# A minibinder against a plant serine/threonine kinase

Target sequence: MGVEDYHVIELVGEGSFGRVYKGRRKYTGQTVAMKFIMKQGKSDKDIHSLRQENEILRKLKHGNIIEMLDSFETHGSFVLSLSSPK

Starting binder sequence: DEIRSITDALRRLGRDGEESYLGELIYFIFAAFIFQLEEEAEEEGLSEEEAERAFEEFHRAVLERLKAMGNPEAVRIFERAYRTLKRRLFGQ

Co-folded model of the target and the binder:
Amino acid sequence: MGVEDYHVIELVGEGSFGRVYKGRRKYTGQTVAMKFIMKQGKSDKDIHSLRQENEILRKLKHGNIIEMLDSFETHGSFVLSLSSPK
Amino acid sequence: DEIRSITDALRRLGRDGEESYLGELIYFIFAAFIFQLEEEAEEEGLSEEEAERAFEEFHRAVLERLKAMGNPEAVRIFERAYRTLKRRLFGQ
């Protein structure tokens, strides 16, 4: 599963560490948030922060707060896909 | 108009929010929730009371998990973002 399985609709947030978009999964129509994190130039501190980020997301998935957590790579970015249960 | 207001509140949070990895993660979690809330409002209709209740339930669930993880910085950032969005969405 990769970025080609999603429609990227709209940029909603942009910061020093990534960009957050509204997206939609092609085959289900499910609305998702997508986060693109640039791969180049990551320091050891940046990598540590990303690991902490993944830990928080995993704990929220176990808490049934998020329904889908998907991760994949594009040429220049790590991409995360996230939805919230109803 | 109501749908635009929800997304606009999210965009404003992104501009004024925390510039850390953790802050951007918290924003990402809110974005996922807001998009689902927006979709429910558009597809099925959602009263302001229903939306506010859903937002409060989301707040409680996430806060409980962040506290259990023992990450006070995450709690601080999340609470600040929650208060900002609640005010923008419901006028409180």

The target came from a non-specific serine/threonine protein kinase of flowering plants (Mesangiospermae), and the binder was a helical protein of 92 residues. All structures and binding outcomes here were predicted from modeled complexes, and none was measured.

The site included a sheet face (target V12, V20, A33, L82) with a charged rim (E10, K22, R24), a loop carrying S16 and F17, and a helix running from acidic D46 to hydrophobic I56, L57 and L60. Binder helix 2 lay across these features. Helix 1 met the sheet's edge, and helix 3 covered the target surface from I56 to I65.

Each candidate was made from the reference, the best design so far, and compared with it. Swaps were carried forward only when a candidate became the reference.

## Helix 2 and the target sheet

Y21W, L22F and F35N likely made the binder far looser than the reference. On helix 2, binder Y21 had rested against target F17 and hydrogen-bonded to D46, while binder F35 had covered target V12, Y21, K22, T31 and A33. Asparagine is a poor substitute for such a broad nonpolar ring, but no dependable model of the complex emerged to show which swap mattered.

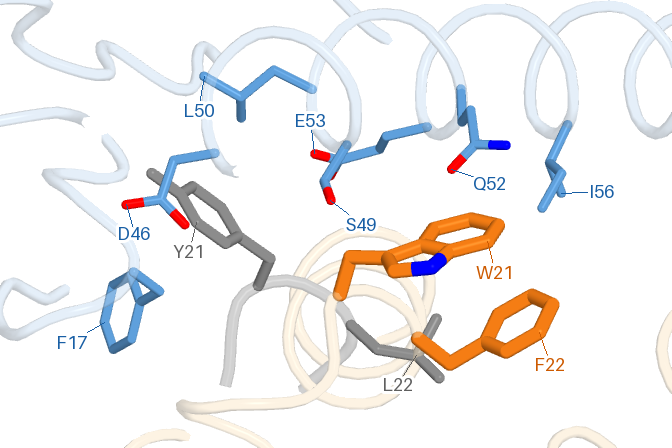
Y21W and L22F near target F17, D46 and I56, with old side chains in gray, new ones in orange and target residues in blue. Dashes in these pictures mark polar contacts in a single prediction; only those that persist from model to model count as bonds in the text.

Much weaker binding was computed for L25H, F35Y and A61I. Binder L25 had leaned on target E53, I56 and L57, and binder A61 on target I65. The swaps added polar groups to two largely hydrophobic patches and bulk beside target I65. Any of these could have hurt, and the candidate's placement was too uncertain to tell.

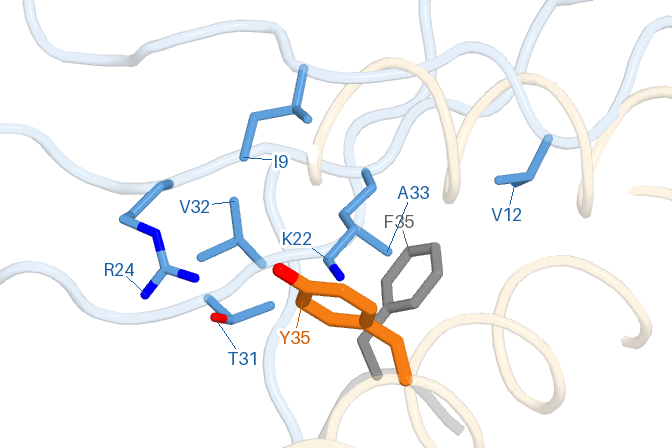
F35Y, overlaid on the reference pose, among target V12, K22, T31 and A33.

The L10I, F33M and E39Y candidate was predicted to bind far less strongly than the reference. Binder E39 had formed a salt bridge with target R24 and a hydrogen bond with T31, whereas tyrosine only grazed T31. Isoleucine at binder position 10 drew back from target V12, and position 33 stayed marginal. A weakened hold on the sheet's rim was a plausible cause.

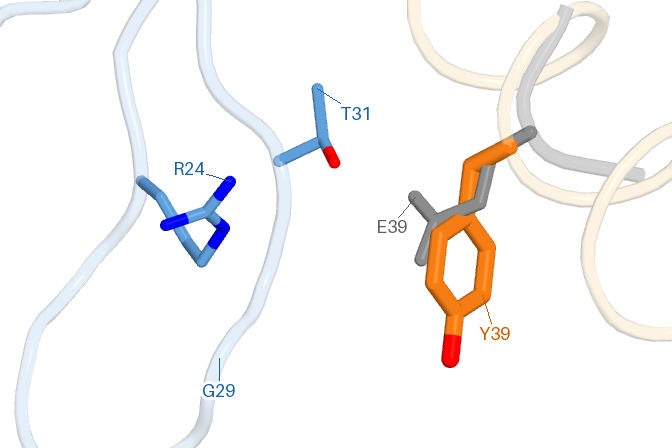
E39Y beside target R24, G29 and T31.

## Where helices 2 and 3 meet the target

In this binder, I29F, E39H and V62L sharply reduced predicted binding. Binder I29 had nestled against target L57 and L60, but phenylalanine lay against target I66 and L82 instead, suggesting that the ring did not fit the original space. Histidine lost the glutamate's polar bonds to target R24 and T31, while binder position 62 kept its contact with target I65.

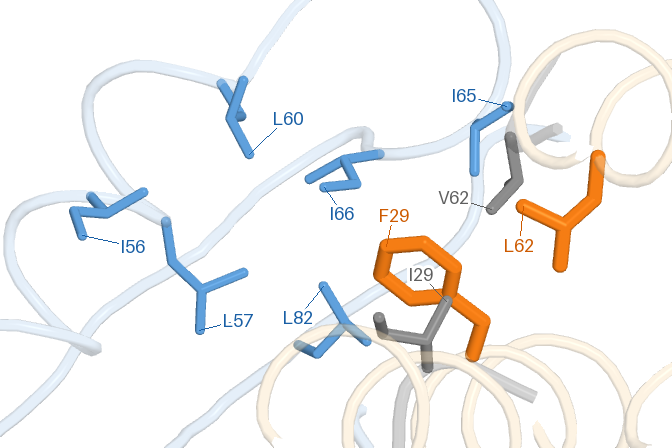
I29F and V62L with target L57, L60, I65, I66 and L82.

E40I, R65M and L66Y likely loosened binding. On helix 3, binder R65 had stretched along target L60, G63 and I65, and methionine retained only L60. Binder positions 40 and 66 had little contact before or after, so the arginine's lost reach was the most visible explanation, although it was not tested alone.

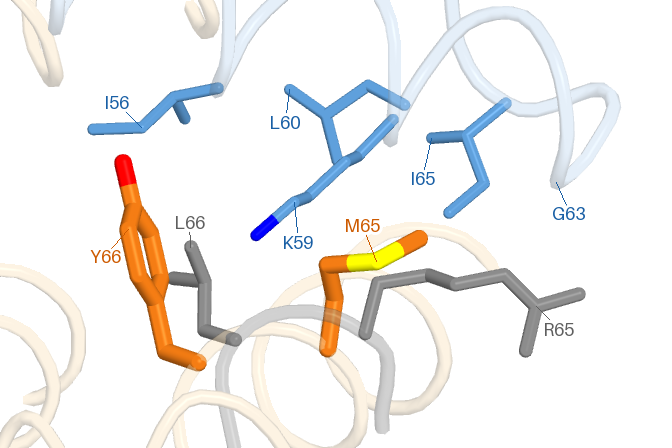
R65M and L66Y facing target I56, L60, G63 and I65.

For Y27R, A32K and E39M, the computed result was much weaker binding. Binder Y27 had lain over target V12, G13 and V20 and hydrogen-bonded to the V12 backbone. Binder A32 had sat close against target L82 and S83. Long, charged side chains probably suited neither spot, though the new complex could not be modeled reliably.

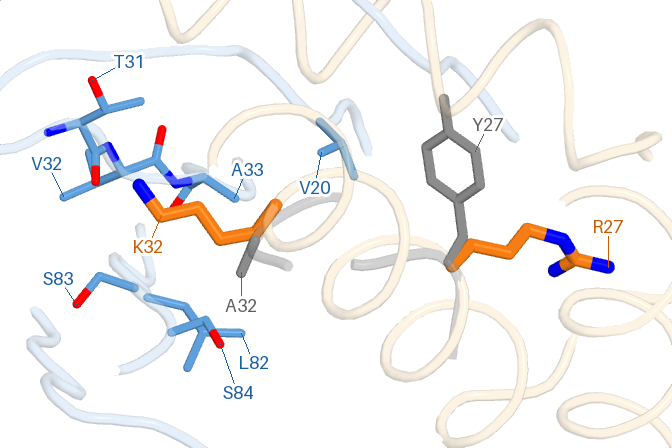
A32K and Y27R, overlaid on the reference pose, near target V20, A33, L82 and S83.

## The target's F17 loop and neighboring surfaces

The T7R, Y21R and A81L candidate was predicted to bind more strongly, and it became the reference. Binder R21 kept the tyrosine's contact with target F17 and S49 and replaced its hydrogen bond to D46 with a salt bridge. That pairing may have outweighed the like charges brought together, binder R21 near target K42 and binder R7 near target K22. Binder L81 made no lasting contact with the target.

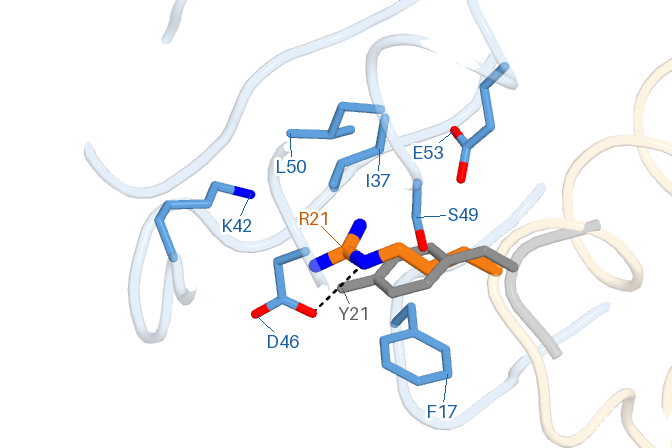
Y21R among target F17, K42, D46 and S49.

G14S, Y27K and N71D reduced modeled binding. Lysine at binder position 27 gave up the tyrosine's hold on target V12, G13 and V20, and binder D71 lost a faint contact with the target helix. Binder S14 gained a hydrogen bond to the target V12 backbone, which apparently could not make up for the missing ring.

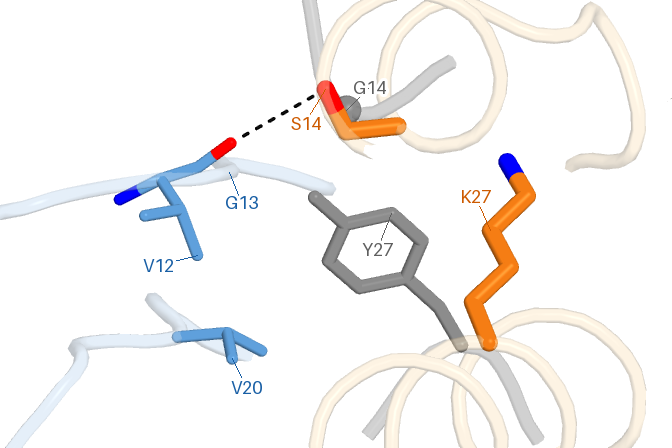
Y27K and G14S next to target V12, G13 and V20.

Y27S, A32L and E39H likely made a far looser binder. The swaps removed the ring over target V12 and V20, enlarged the side chain facing target L82, and replaced the partner of target T31. A gap in one place and crowding in another seemed possible, but there was no trustworthy structure to confirm either.

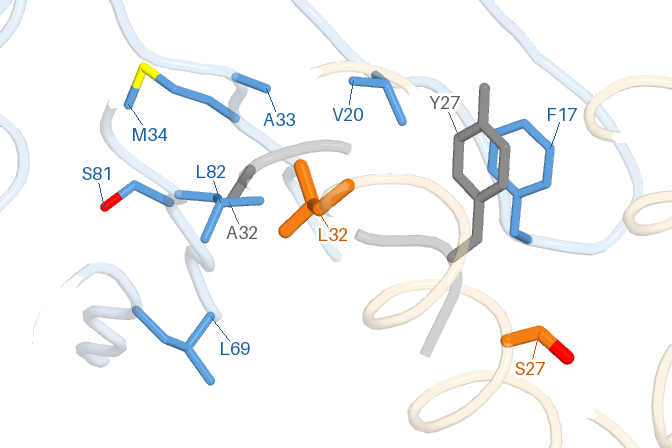
A32L and Y27S with target V20, A33 and L82.

Calculations for L25N, F33N and E39H gave much weaker binding. Binder N25 hydrogen-bonded to target K35 and still met L57, but it lost the leucine's packing against target E53 and I56. Histidine at binder position 39 only brushed target T31, and position 33 remained peripheral. The new polar bond appeared to be a poor trade for those losses.

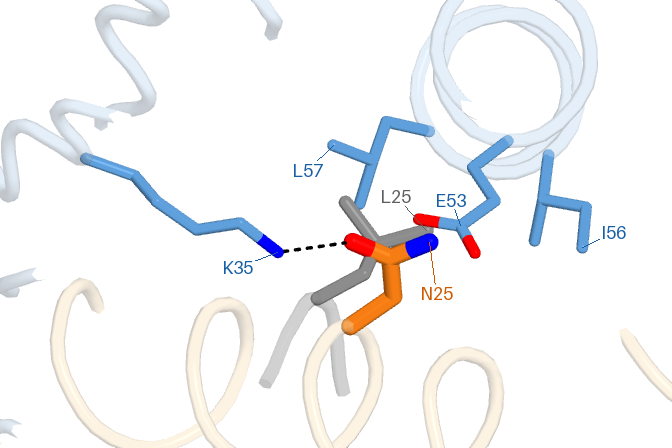
L25N among target K35, E53, I56 and L57.

With E24W, F35K and A74S, the binder was expected to hold the target far less strongly. Binder E24 had hydrogen-bonded to the backbone of target S16, F17 and G18, a role well suited to a carboxylate. Tryptophan touched more of that region but made none of those bonds. Lysine at binder position 35 formed a salt bridge with target E10 while leaving target V12 and A33, so either swap could have been costly.

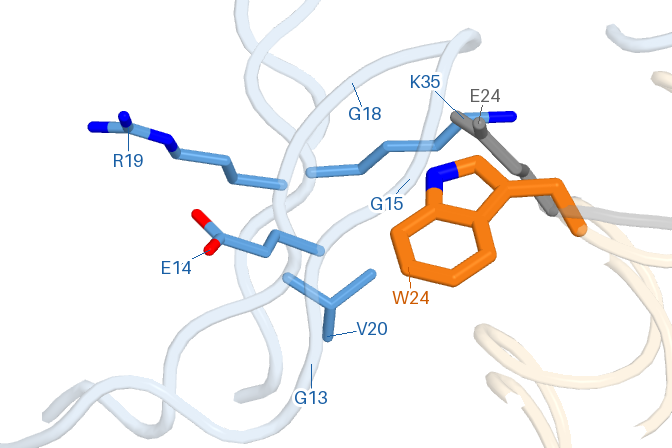
E24W against target G13, E14, G18, V20 and K35.

## The sheet face and its edges

D16A, F35L and N71D lowered predicted binding. Leucine at binder position 35 still reached target V12, K22 and A33, but no longer target Y21 or T31, suggesting that size mattered as well as hydrophobicity. The other two swaps made no stable target contact. Elsewhere, binder R11 lost its salt bridge to target E10, and binder Y27 its backbone hydrogen bond.

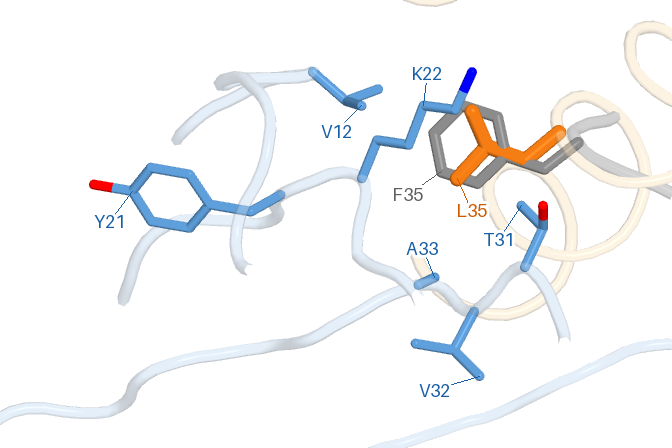
F35L over target V12, Y21, K22, T31 and A33.

I29F, E38R and E39L likely left the binder much looser than the reference. Binder E38 had paired with target K22, so arginine could have turned attraction into repulsion. Leucine could not hydrogen-bond to target T31, and phenylalanine added bulk near target L60. These remained inferences, since the binder found no convincing position on the target.

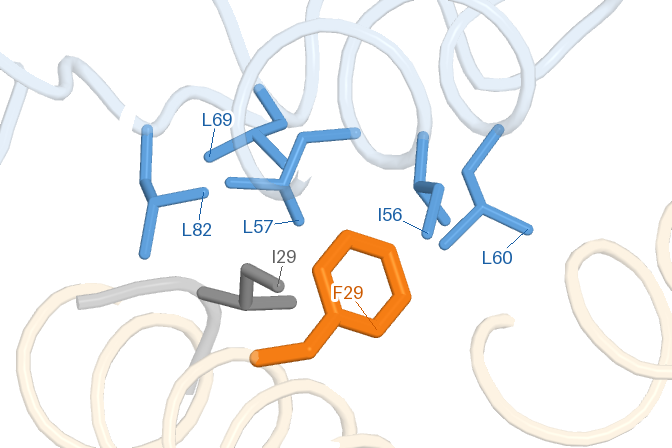
I29F near target I56, L57, L60 and L82.

Tighter binding was computed for G14S, E19D and L66F, and this candidate became the reference. Binder D19, in the loop before helix 2, gained a hydrogen bond to target S16. Binder F66 reached target L60 as well as I56, and nearby binder R65 bonded to the backbone of target K59. Binder S14 only skimmed the sheet's edge, as glycine had, so the other two swaps offered the likelier explanation.

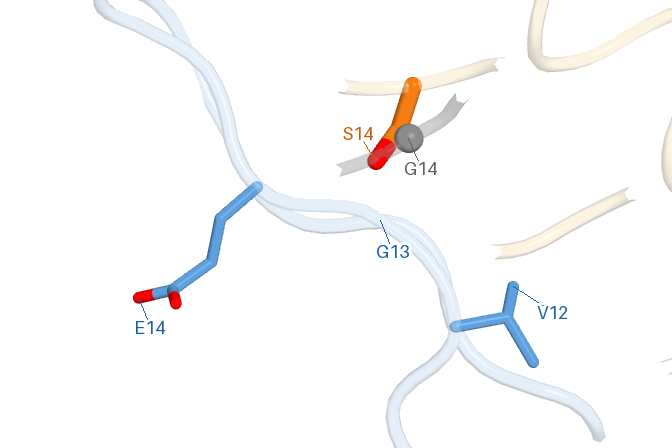
G14S alongside target V12, G13 and E14.

The L10I, F28L and F35Y candidate was predicted to bind much less strongly. Binder F28 had sat centrally on target V20, A33, M34, K35, L80 and L82, and leucine fell short of L80. Binder Y35 lost contact with target Y21 and V32, and binder I10 scarcely reached target V12. These conservative swaps may together have spoiled a close fit.

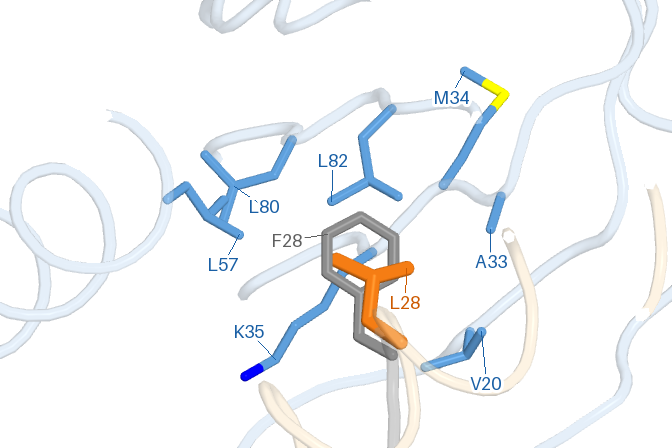
F28L amid target V20, A33, K35, L80 and L82.

## The target helix and adjoining strands

In the models, R21K, L25K and A32S greatly reduced binding. Binder K21 kept the positive charge but lost the salt bridge to target D46. Binder K25 made only glancing contact with the helix where leucine had fitted closely. Binder S32 added hydrogen bonding to target S84, seemingly too little to compensate.

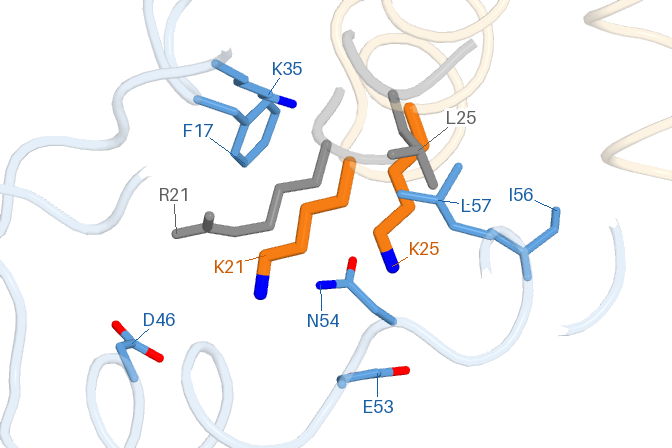
R21K and L25K with target F17, D46, E53, I56 and L57.

Y27R, E39N and E43D likely made binding far looser. Binder N39 preserved the hydrogen bond to target T31, and binder E43 had been only fleetingly near target K86. Arginine at binder position 27 made no persistent contact, pointing to the lost tyrosine as the probable main cost.

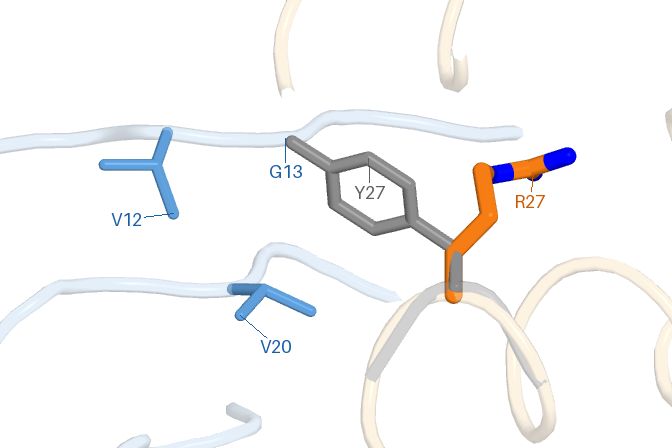
Y27R by target V12, G13 and V20.

The prediction for D16S, R65Q and F66L was weaker binding. Binder Q65 still met target L60 but lost G63, I65 and the bond to the K59 backbone. Binder positions 66 and 69 both lost contact with target L60, while position 16 stayed out of the interface. Thinner coverage by helix 3 probably accounted for the decline.

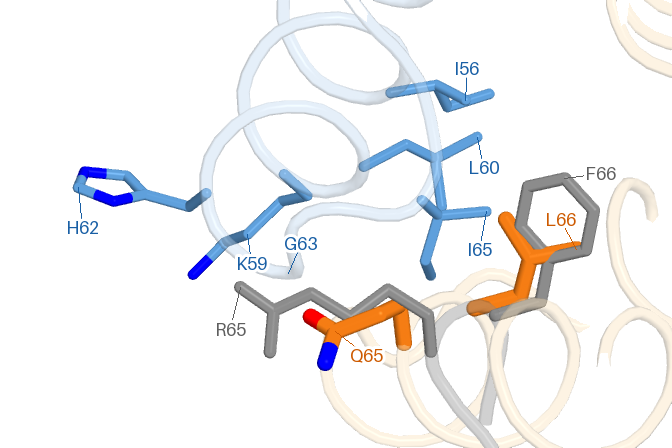
R65Q and F66L opposite target I56, K59, L60 and I65.

## The whole interface

The best design was the reference established by G14S, E19D and L66F, which also carried T7R, Y21R and A81L. It was predicted to bind far more strongly than the starting binder.

Final binder sequence: DEIRSIRDALRRLSRDGEDSRLGELIYFIFAAFIFQLEEEAEEEGLSEEEAERAFEEFHRAVLERFKAMGNPEAVRIFERLYRTLKRRLFGQ

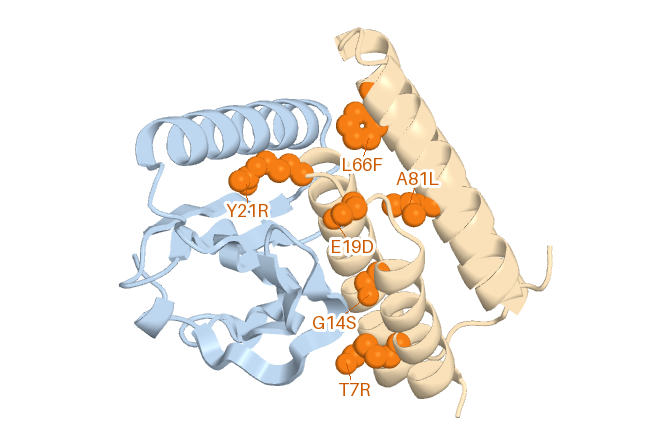
The final complex, with the target in pale blue, the binder in pale orange and side chains that differ from the start as orange spheres.

Because swaps always came in groups, preferences at single positions were inferred. The predictions favored a hydrophobic face on binder helix 2, with aromatic Y27, F28 and F35 on the target sheet, aliphatic L25 and I29 against the target helix, and a small A32 beside target L82. On binder helix 3, they favored a long R65 and an aromatic F66 around target L60.

Around that core, they favored well-matched polar partners: binder E24 and D19 at the target's S16 loop, binder R21 at target D46, binder R7 and R11 at target E10, and binder E38 and E39 at target K22 and T31. The changes to avoid, as far as the predictions went, were charged or small polar replacements at binder positions 25, 27 and 35, extra bulk at 29 and 32, smaller side chains at 28 and 35, and removal of the glutamates at 24, 38 and 39.